An arginine projects from a helix of the target, a bacterial magnesium-dependent phosphatase-1, with a tyrosine, a threonine and a leucine nearby. A 94-residue minibinder lies against this part charged, part greasy surface. Nothing here was measured experimentally: structures and binding effects alike are computational predictions.

Target sequence: MVFVDIDNTLWDFGTVFYTKLRLKGYNVPPPHRWDWHFAKGIVPDGEFYQVVREVHNDQINYSPFPYAREFLKNLKEAGYTVIINSHRDRELYRDTRNWLEKHGLIFDDLILTNDKRIHFKNAKFIVDDAPSILEYAVSREIPATGLLFSWNKHLLGKVKLYNTLKQCEEFILGHTKCQA

Starting binder: SPGSDALKASVKRNLLAKTSILVRALQDRHPDAERLVDLMAAFLAALRNPRSTFGEQVAAGRRLFDALERAGVLRTPEHQALLEEFRRFDRLAS

This is the structural model for those sequences.
């Protein structure tokens, strides 16, 4: 099984979130200068999560990253069970599934949860941008990759992170070959 | 004139209501996102500021929509409708 994140993995959540915060009047830095805590002291406590919900509710109006469809297809063709999992409110299941299907993103299962880690016991690979998830994968010796961002670049010595999903795909498939 | 003032207010309300369409212009890690978002924020701030003159609001909008057009990000019918709404606003400055 390969576990694939949605936000900042299959689509550009970061640019949309940035733009929405700026247009609400919050003077946050642009995404290439973010760390994991970029909004602390700038965006009030509940407002941050409210804007996350607003972005998730509007996701139907956005396209995935250009290679996302091929990425998922090629993982399935290589024999992976593809599980899409995300930290989202469970009530968003139908909207999230609709977005995936609208764009031809193929997968075996969709899991919305408040803790992705409960599902990783049998994971063969994890694809995620979040430092906490990548660090967990390293600590459990689960292979992991993801898109490289300013908030996860400190992990480059521990995790292979790439600028494109095609490079992530090549790493995953090369890892499978070496283990055969 | 009273008719012109009413039309300016109506077009301004329509522009403010279409803020979500501006957000949708940027995706896929657009390399110019910071500059374009600065221009968006400045335009919306001008529209919302009761001390801004009509001329200041039009000038901020011209800077934004010229930049959005040059960037090629106004690709949908909704984006084109937004641009046309701004052109109506701009024509009231003449």
């Amino acid at each position: 099984m390969v576990f694939v994140d949605i936000d900042n993995t299959l689509w550009d959540f970061g640019t949309v979130f940035y733009t929405k915060l700026r247009l609400k009047g919050y003077n946050v830095p642009p995404p290439h200068r973010w760390d994991w805590h970029f909004a602390k002291g700038i965006v009030p406590d509940g407002e941050f999560y409210q804007v996350v919900r607003e972005v998730h509710n509007d996701q139907i109006n956005y396209s995935p990253f250009p290679y996302a469809r091929e990425f998922l297809k090629n993982l399935k063709e290589a024999g992976y069970t593809v599980i899409i999992n995300s930290h989202r409110d469970r009530e968003l299941y139908r909207d999230t599934r609709n977005w995936l299907e609208k764009h031809g993103l193929i997968f075996d299962d969709l899991i919305l949860t408040n803790d992705k880690r409960i599902h990783f016991k049998n994971a063969k690979f994890i694809v995620d941008d979040a430092p906490s998830i990548l660090e967990y994968a390293v600590s459990r010796e689960i292979p992991a990759t993801g898109l490289l961002f300013s908030w996860n670049k400190h992990l480059l010595g521990k995790v292979k992170l790439y600028n494109t999903l095609k490079q992530c795909e090549e790493f995953i498939l090369g890892h499978t070959k070496c283990q055969a | 004139s009273p008719g012109s003032d009413a039309l300016k207010a109506s077009v301004k309300r329509n522009l403010l209501a279409k803020t979500s369409i501006l957000v949708r212009a940027l995706q896929d890690r657009h390399p110019d996102a910071e500059r374009l978002v600065d221009l968006m924020a400045a335009f919306l701030a001008a529209l919302r500021n009761p001390r801004s003159t009509f001329g200041e609001q039009v000038a901020a909008g011209r800077r934004l929509f010229d930049a959005l057009e040059r960037a090629g990000v106004l690709r949908t019918p909704e984006h084109q409708a937004l641009l046309e709404e701004f052109r109506r606003f701009d024509r009231l400055a003449s």

Each step applies substitutions to the running best, initially the starting binder, and is compared with it. Residues belong to the binder unless labelled as the target's.

## Step 1: Three larger shapes

Problem: What do T19M and R24Y in helix 1, with V37W in helix 2, do?

Solution: Predicted binding is much weaker, and no reliable pose emerges. Tyrosine cannot keep R24's salt bridge to target D58, and tryptophan may crowd target Y18, T19 and R22, where V37 fits.

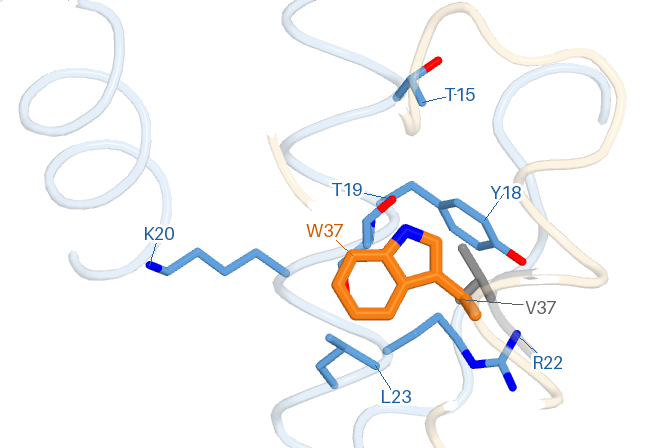
V37W overlaid on the earlier pose near target Y18, T19 and R22, with old side chains gray, new ones orange and target residues blue. These views use one predicted model apiece and draw its polar contacts as dashes; the text counts only contacts that most of the models share.

## Step 2: Position 24

Problem: What about R24T alone?

Solution: The modelled interaction gets weaker. Threonine still touches target Y62 but loses the salt bridge to target D58 and packing on target N61. In this pose, arginine's reach and charge appear useful.

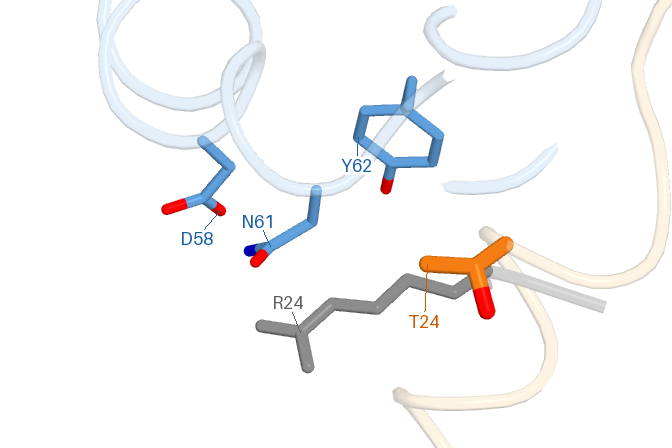
R24T with target D58, N61 and Y62.

## Step 3: Helix 1 into the loop

Problem: How do R24I, Q27F and, in the following loop, R29Q fare?

Solution: They come out far behind in the prediction. F27 packs on target T15, T19 and Y62, but Q27's hydrogen bond to the target S63 backbone disappears, as do salt bridges to target D58 and R33. Q29 makes no lasting contact. New packing apparently cannot repay these losses.

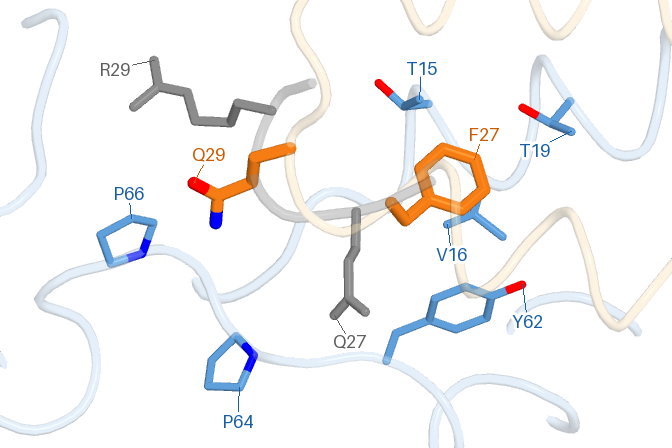
R29Q and Q27F near target T15, T19 and Y62, with the old binder overlaid on the new pose.

## Step 4: Two charges

Problem: What follows from R29L and, in helix 2, D38H?

Solution: The variant is far less likely to bind, by the model, and its placement is uncertain. Leucine cannot reproduce R29's hydrogen bonds to the backbone of target L148 and N163, nor histidine D38's salt bridge to target R22.

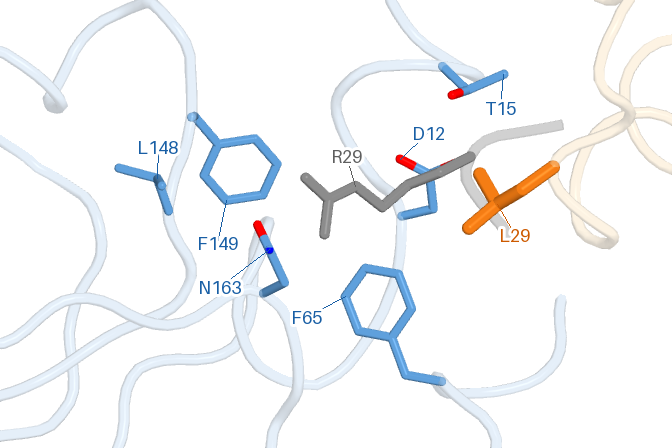
R29L overlaid on the earlier pose near target D12, L148 and N163.

## Step 5: Between the helices

Problem: Do L26F in helix 1 and V37M and M40H in helix 2 help?

Solution: The trio is predicted to be strongly deleterious, leaving no dependable pose. Larger residues at 26 and 37 may crowd target T19, while polar histidine may suit target L23 less than methionine does.

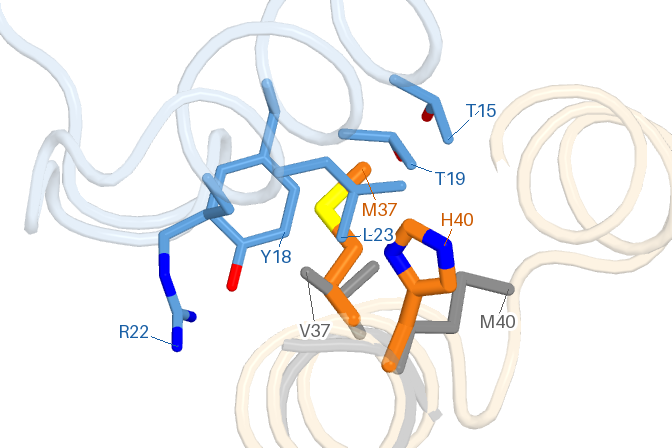
V37M and M40H overlaid on the earlier pose near target T19, R22 and L23.

## Step 6: Histidine and methionine

Problem: What happens with R29H and, in helix 2, A41M?

Solution: Predicted binding weakens sharply, with no settled pose. Histidine lacks R29's reach across target F65 and F149, and methionine may overfill the space where A41 grazes target R22 and L23.

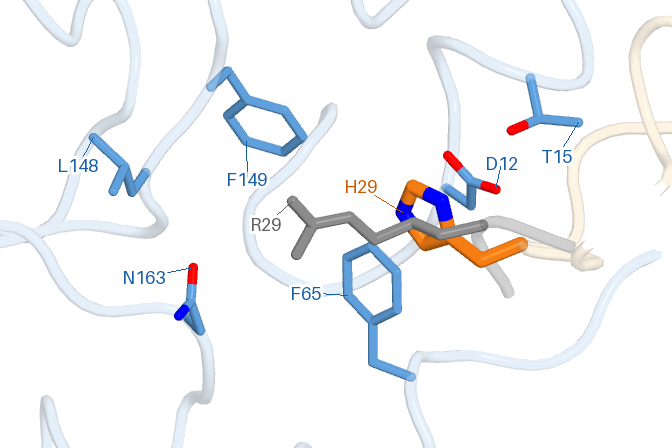
R29H overlaid on the earlier pose near target F65 and F149.

## Step 7: Around the loop

Problem: How does the binder take D28R, R29Q and E34P?

Solution: It falls far behind in the prediction and cannot be placed reliably. The backbones of D28 and R29 originally hydrogen-bond to target D12. Proline removes E34's salt bridge to target R33 and may distort helix 2.

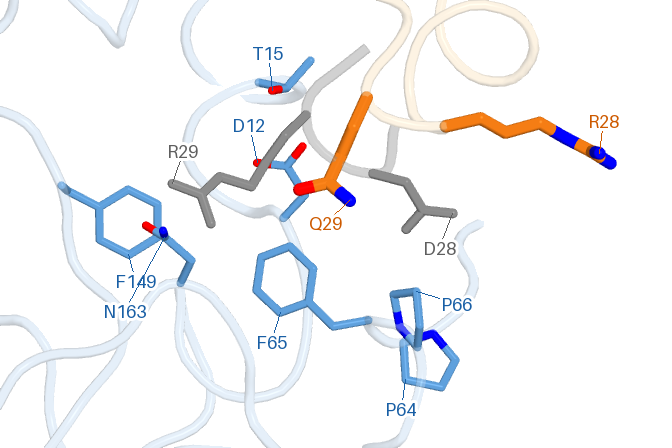
R29Q and D28R with target D12, F65 and P66.

## Step 8: Positions 28 and 41

Problem: What do D28A and A41L do together?

Solution: The modelled interaction gets much weaker, without a trustworthy pose. Alanine may unsettle the end of helix 1, where D28 meets target D12 and P66, or leucine may crowd target L23.

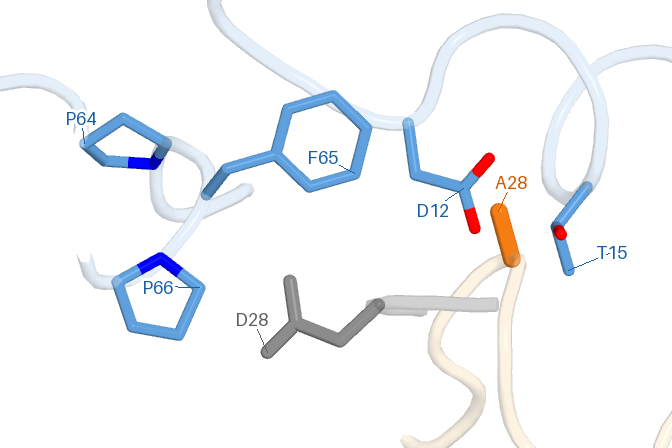
D28A overlaid on the earlier pose near target D12 and P66.

## Step 9: Position 38

Problem: What is the effect of D38S alone?

Solution: It is predicted to be about neutral and is not kept. Serine only brushes target R22, so aspartate's salt bridge there seems dispensable.

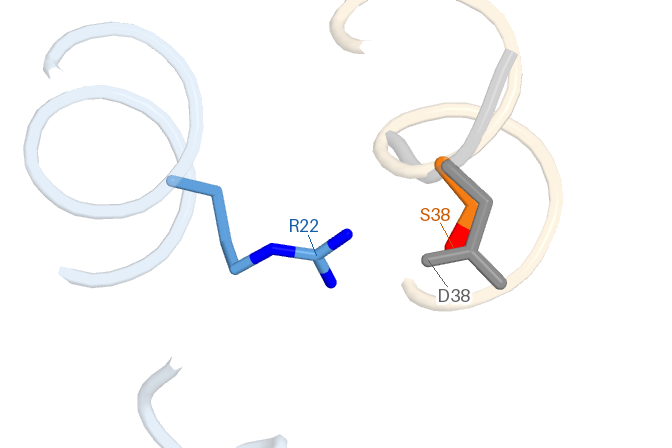
D38S with target R22.

## Step 10: Glycine, threonine, leucine

Problem: How do Q27G, V37T and A41L fare?

Solution: Binding becomes far less likely, by the model, and no pose is convincing. Glycine removes the side chain bonding to target S63, threonine makes the packing on target Y18 more polar, and leucine adds bulk. Their effects cannot be separated.

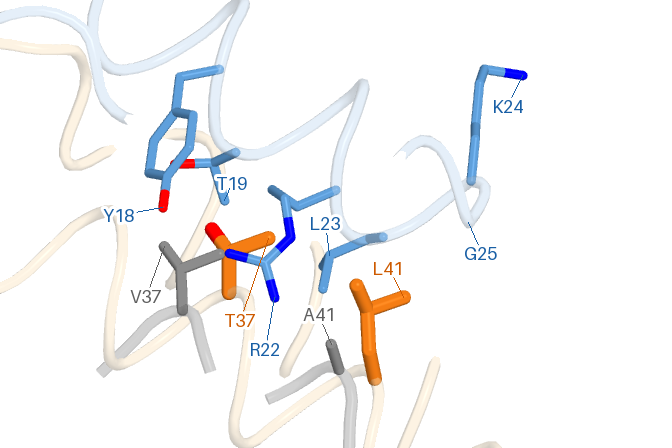
V37T and A41L overlaid on the earlier pose near target Y18, R22 and L23.

## Step 11: One on each helix

Problem: What comes of L26V in helix 1 and L44R in helix 2?

Solution: Predicted binding is much weaker. V26 packs on target T19, and R44 keeps L44's packing on target L23 while hydrogen-bonding to its backbone. M40, however, loses target L23, which may matter, though the contacts hardly explain so large a drop.

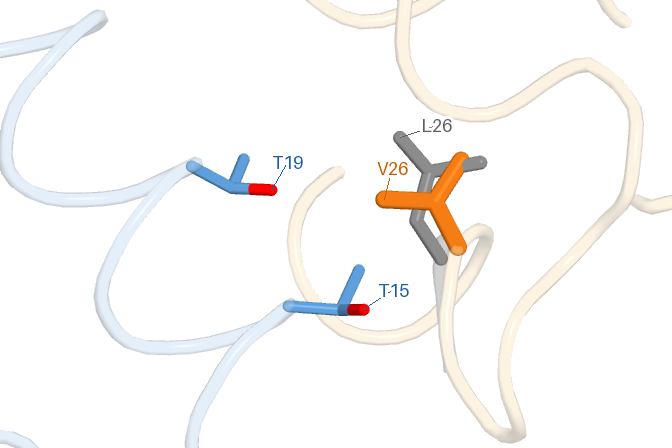
L26V with target T15 and T19.

## Step 12: Later in the chain

Problem: What about R75K in a loop and L92G in helix 4?

Solution: The pair comes out ahead in the prediction and becomes the running best. Neither position steadily touches the target before or after, so contacts do not explain the gain.

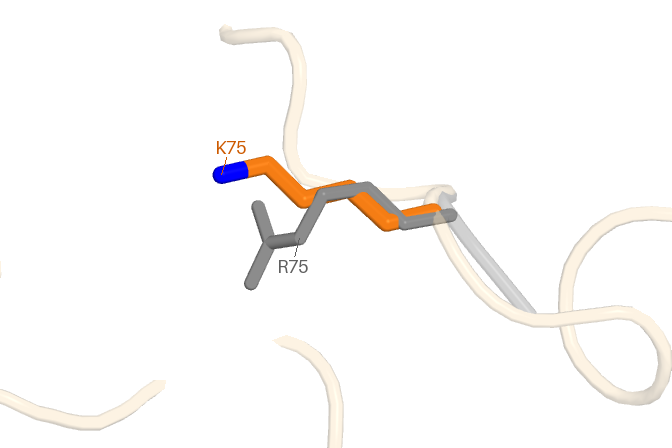
R75K, with no target residue close enough to draw.

## Step 13: Along helix 2

Problem: What do A33G, D38E and L44A do?

Solution: They are predicted to be severely deleterious, and the pose is unresolved. Glutamate preserves the charge facing target R22, but glycine may loosen the helix and alanine probably gives up L44's packing on target L23.

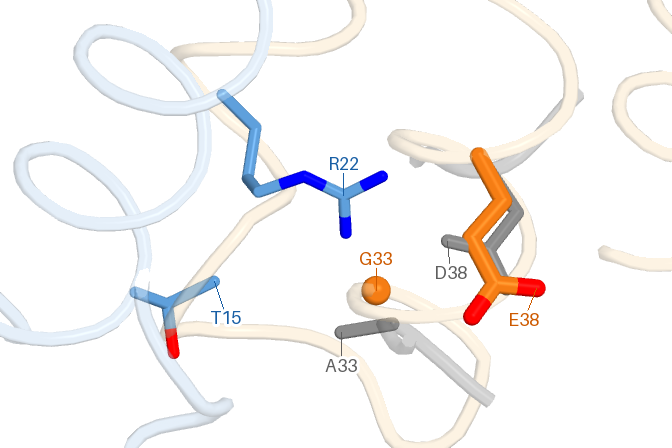
A33G and D38E overlaid on the earlier pose near target T15 and R22.

## Step 14: Position 27

Problem: Can Q27K serve at the end of helix 1?

Solution: The modelled interaction gets far weaker. Glutamine packs on target Y62 and hydrogen-bonds to the target S63 backbone, whereas lysine merely skims target D12, T15 and Y62. The neutral amide seems to fit better, despite the nearby acid.

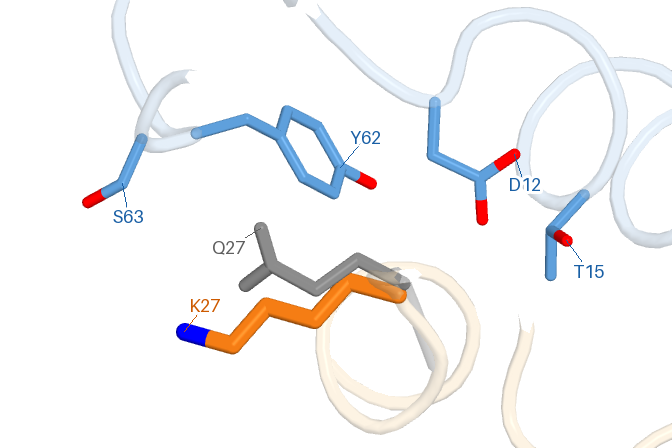
Q27K with target D12, Y62 and S63.

## Step 15: Position 28

Problem: What does D28V do alone?

Solution: Predicted binding is much weaker. D28's backbone hydrogen bond to target D12 vanishes, along with R29's bond to target N163 and E34's salt bridge to target R33. Valine has the same backbone groups, so it probably alters the local geometry.

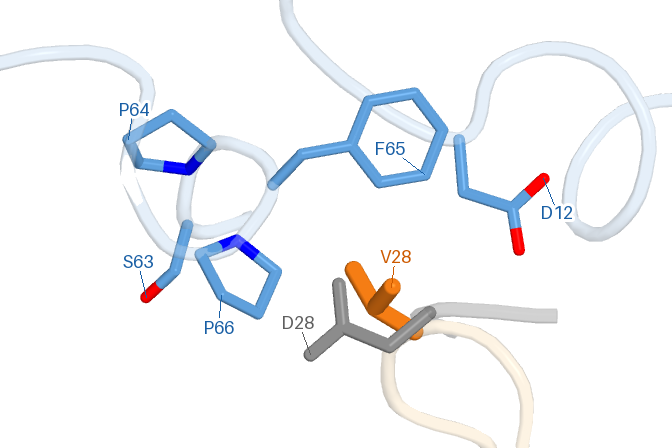
D28V with target D12 and P66.

## Step 16: Two tyrosines and a glutamate

Problem: How do L22Y, D28E and E34Y fare?

Solution: The variant lands far behind in the prediction. Y22 has no steady contact, and E28 rests on target P66 instead of bonding to target D12. Y34 packs on target G14, T15, Y18 and P31 but cannot form E34's salt bridge. R24's bridge and Q27's hydrogen bond also go, plausibly outweighing the added packing.

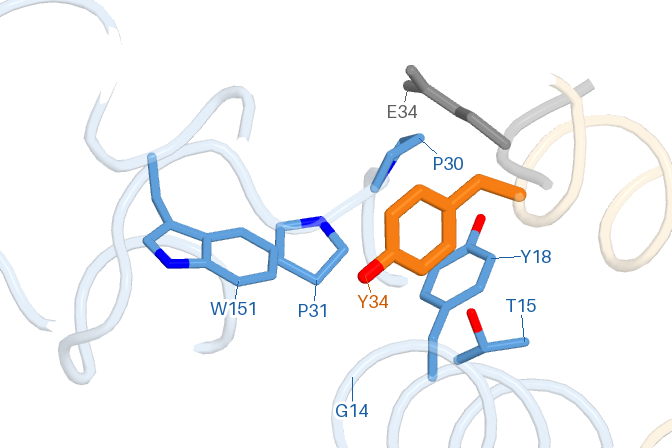
E34Y near target T15, Y18 and P31, with the old binder overlaid on the new pose.

## Step 17: Two methionines and a serine

Problem: What follows from S20M in helix 1, with L36M and D38S in helix 2?

Solution: The modelled interaction gets stronger, and all three are carried forward. The pose shifts: M20 packs on target N61 and Y62, where serine made no steady contact, while R24 leaves them and target D58. L16 gains target N61, and L22 target T19. S38 hydrogen-bonds to target R22, and M36 stays off the interface. Methionine's flexible hydrophobic reach may help, but its contribution is not isolated.

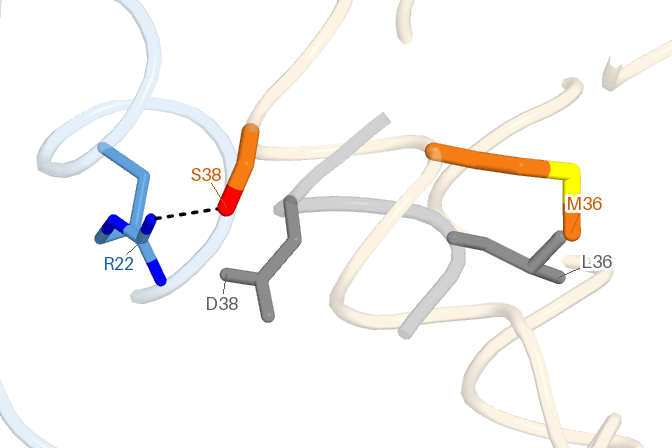
D38S and L36M with target R22.

## Step 18: Position 18

Problem: What does K18L in helix 1 do?

Solution: It is predicted to be beneficial and is kept. Neither residue steadily touches the target, so the effect is presumably indirect. E34 leaves target P30, packs on and hydrogen-bonds to target Y18, and forms a salt bridge with target R22. Binder T19 loses its packing on target L23.

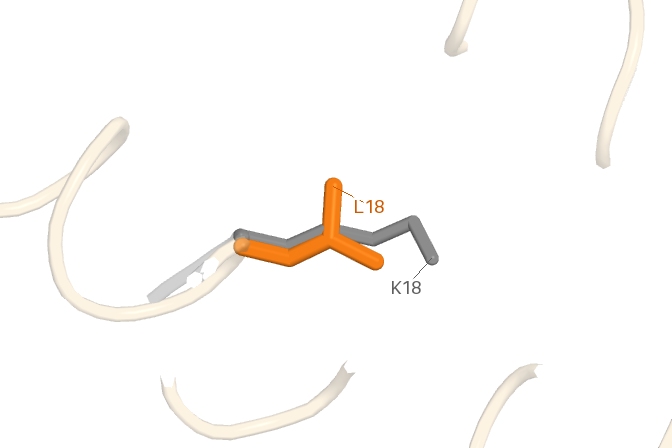
K18L, with no target residue close enough to draw.

The overall best carries K18L, S20M, L36M, D38S, R75K and L92G. Its predicted binding is far stronger than the starting binder's, with a confidently modelled interface.

Final binder: SPGSDALKASVKRNLLALTMILVRALQDRHPDAERMVSLMAAFLAALRNPRSTFGEQVAAGRRLFDALERAGVLKTPEHQALLEEFRRFDRGAS

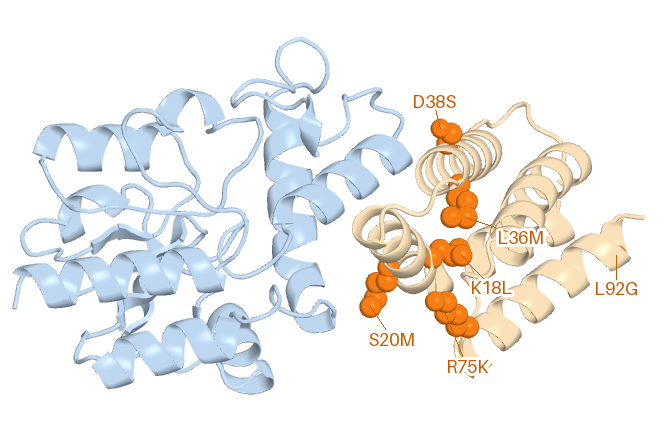
The final complex, with target pale blue, binder pale orange and side chains that differ from the start as orange spheres.

For this target, the predictions favor hydrophobic packing edged with polar contacts. L22, M40, A41 and L44 surround target L23, whose backbone hydrogen-bonds to R48. V23 and L26 cover target T15, V16, Y18 and T19, while L16 and M20 reach target N61, with M20 also on target Y62. Target R22 takes an acid at 34, a small hydrogen-bonding residue at 38 and a compact hydrophobe at 37. Glutamine suits 27, finally bonding to target D12.

The predictions argue against lysine at 27 and valine at 28. Replacing R29 or enlarging 37 or 41 also fares badly, though only tested in combinations. Salt bridges are not all essential: those from positions 24 and 38 are absent from the best predicted design.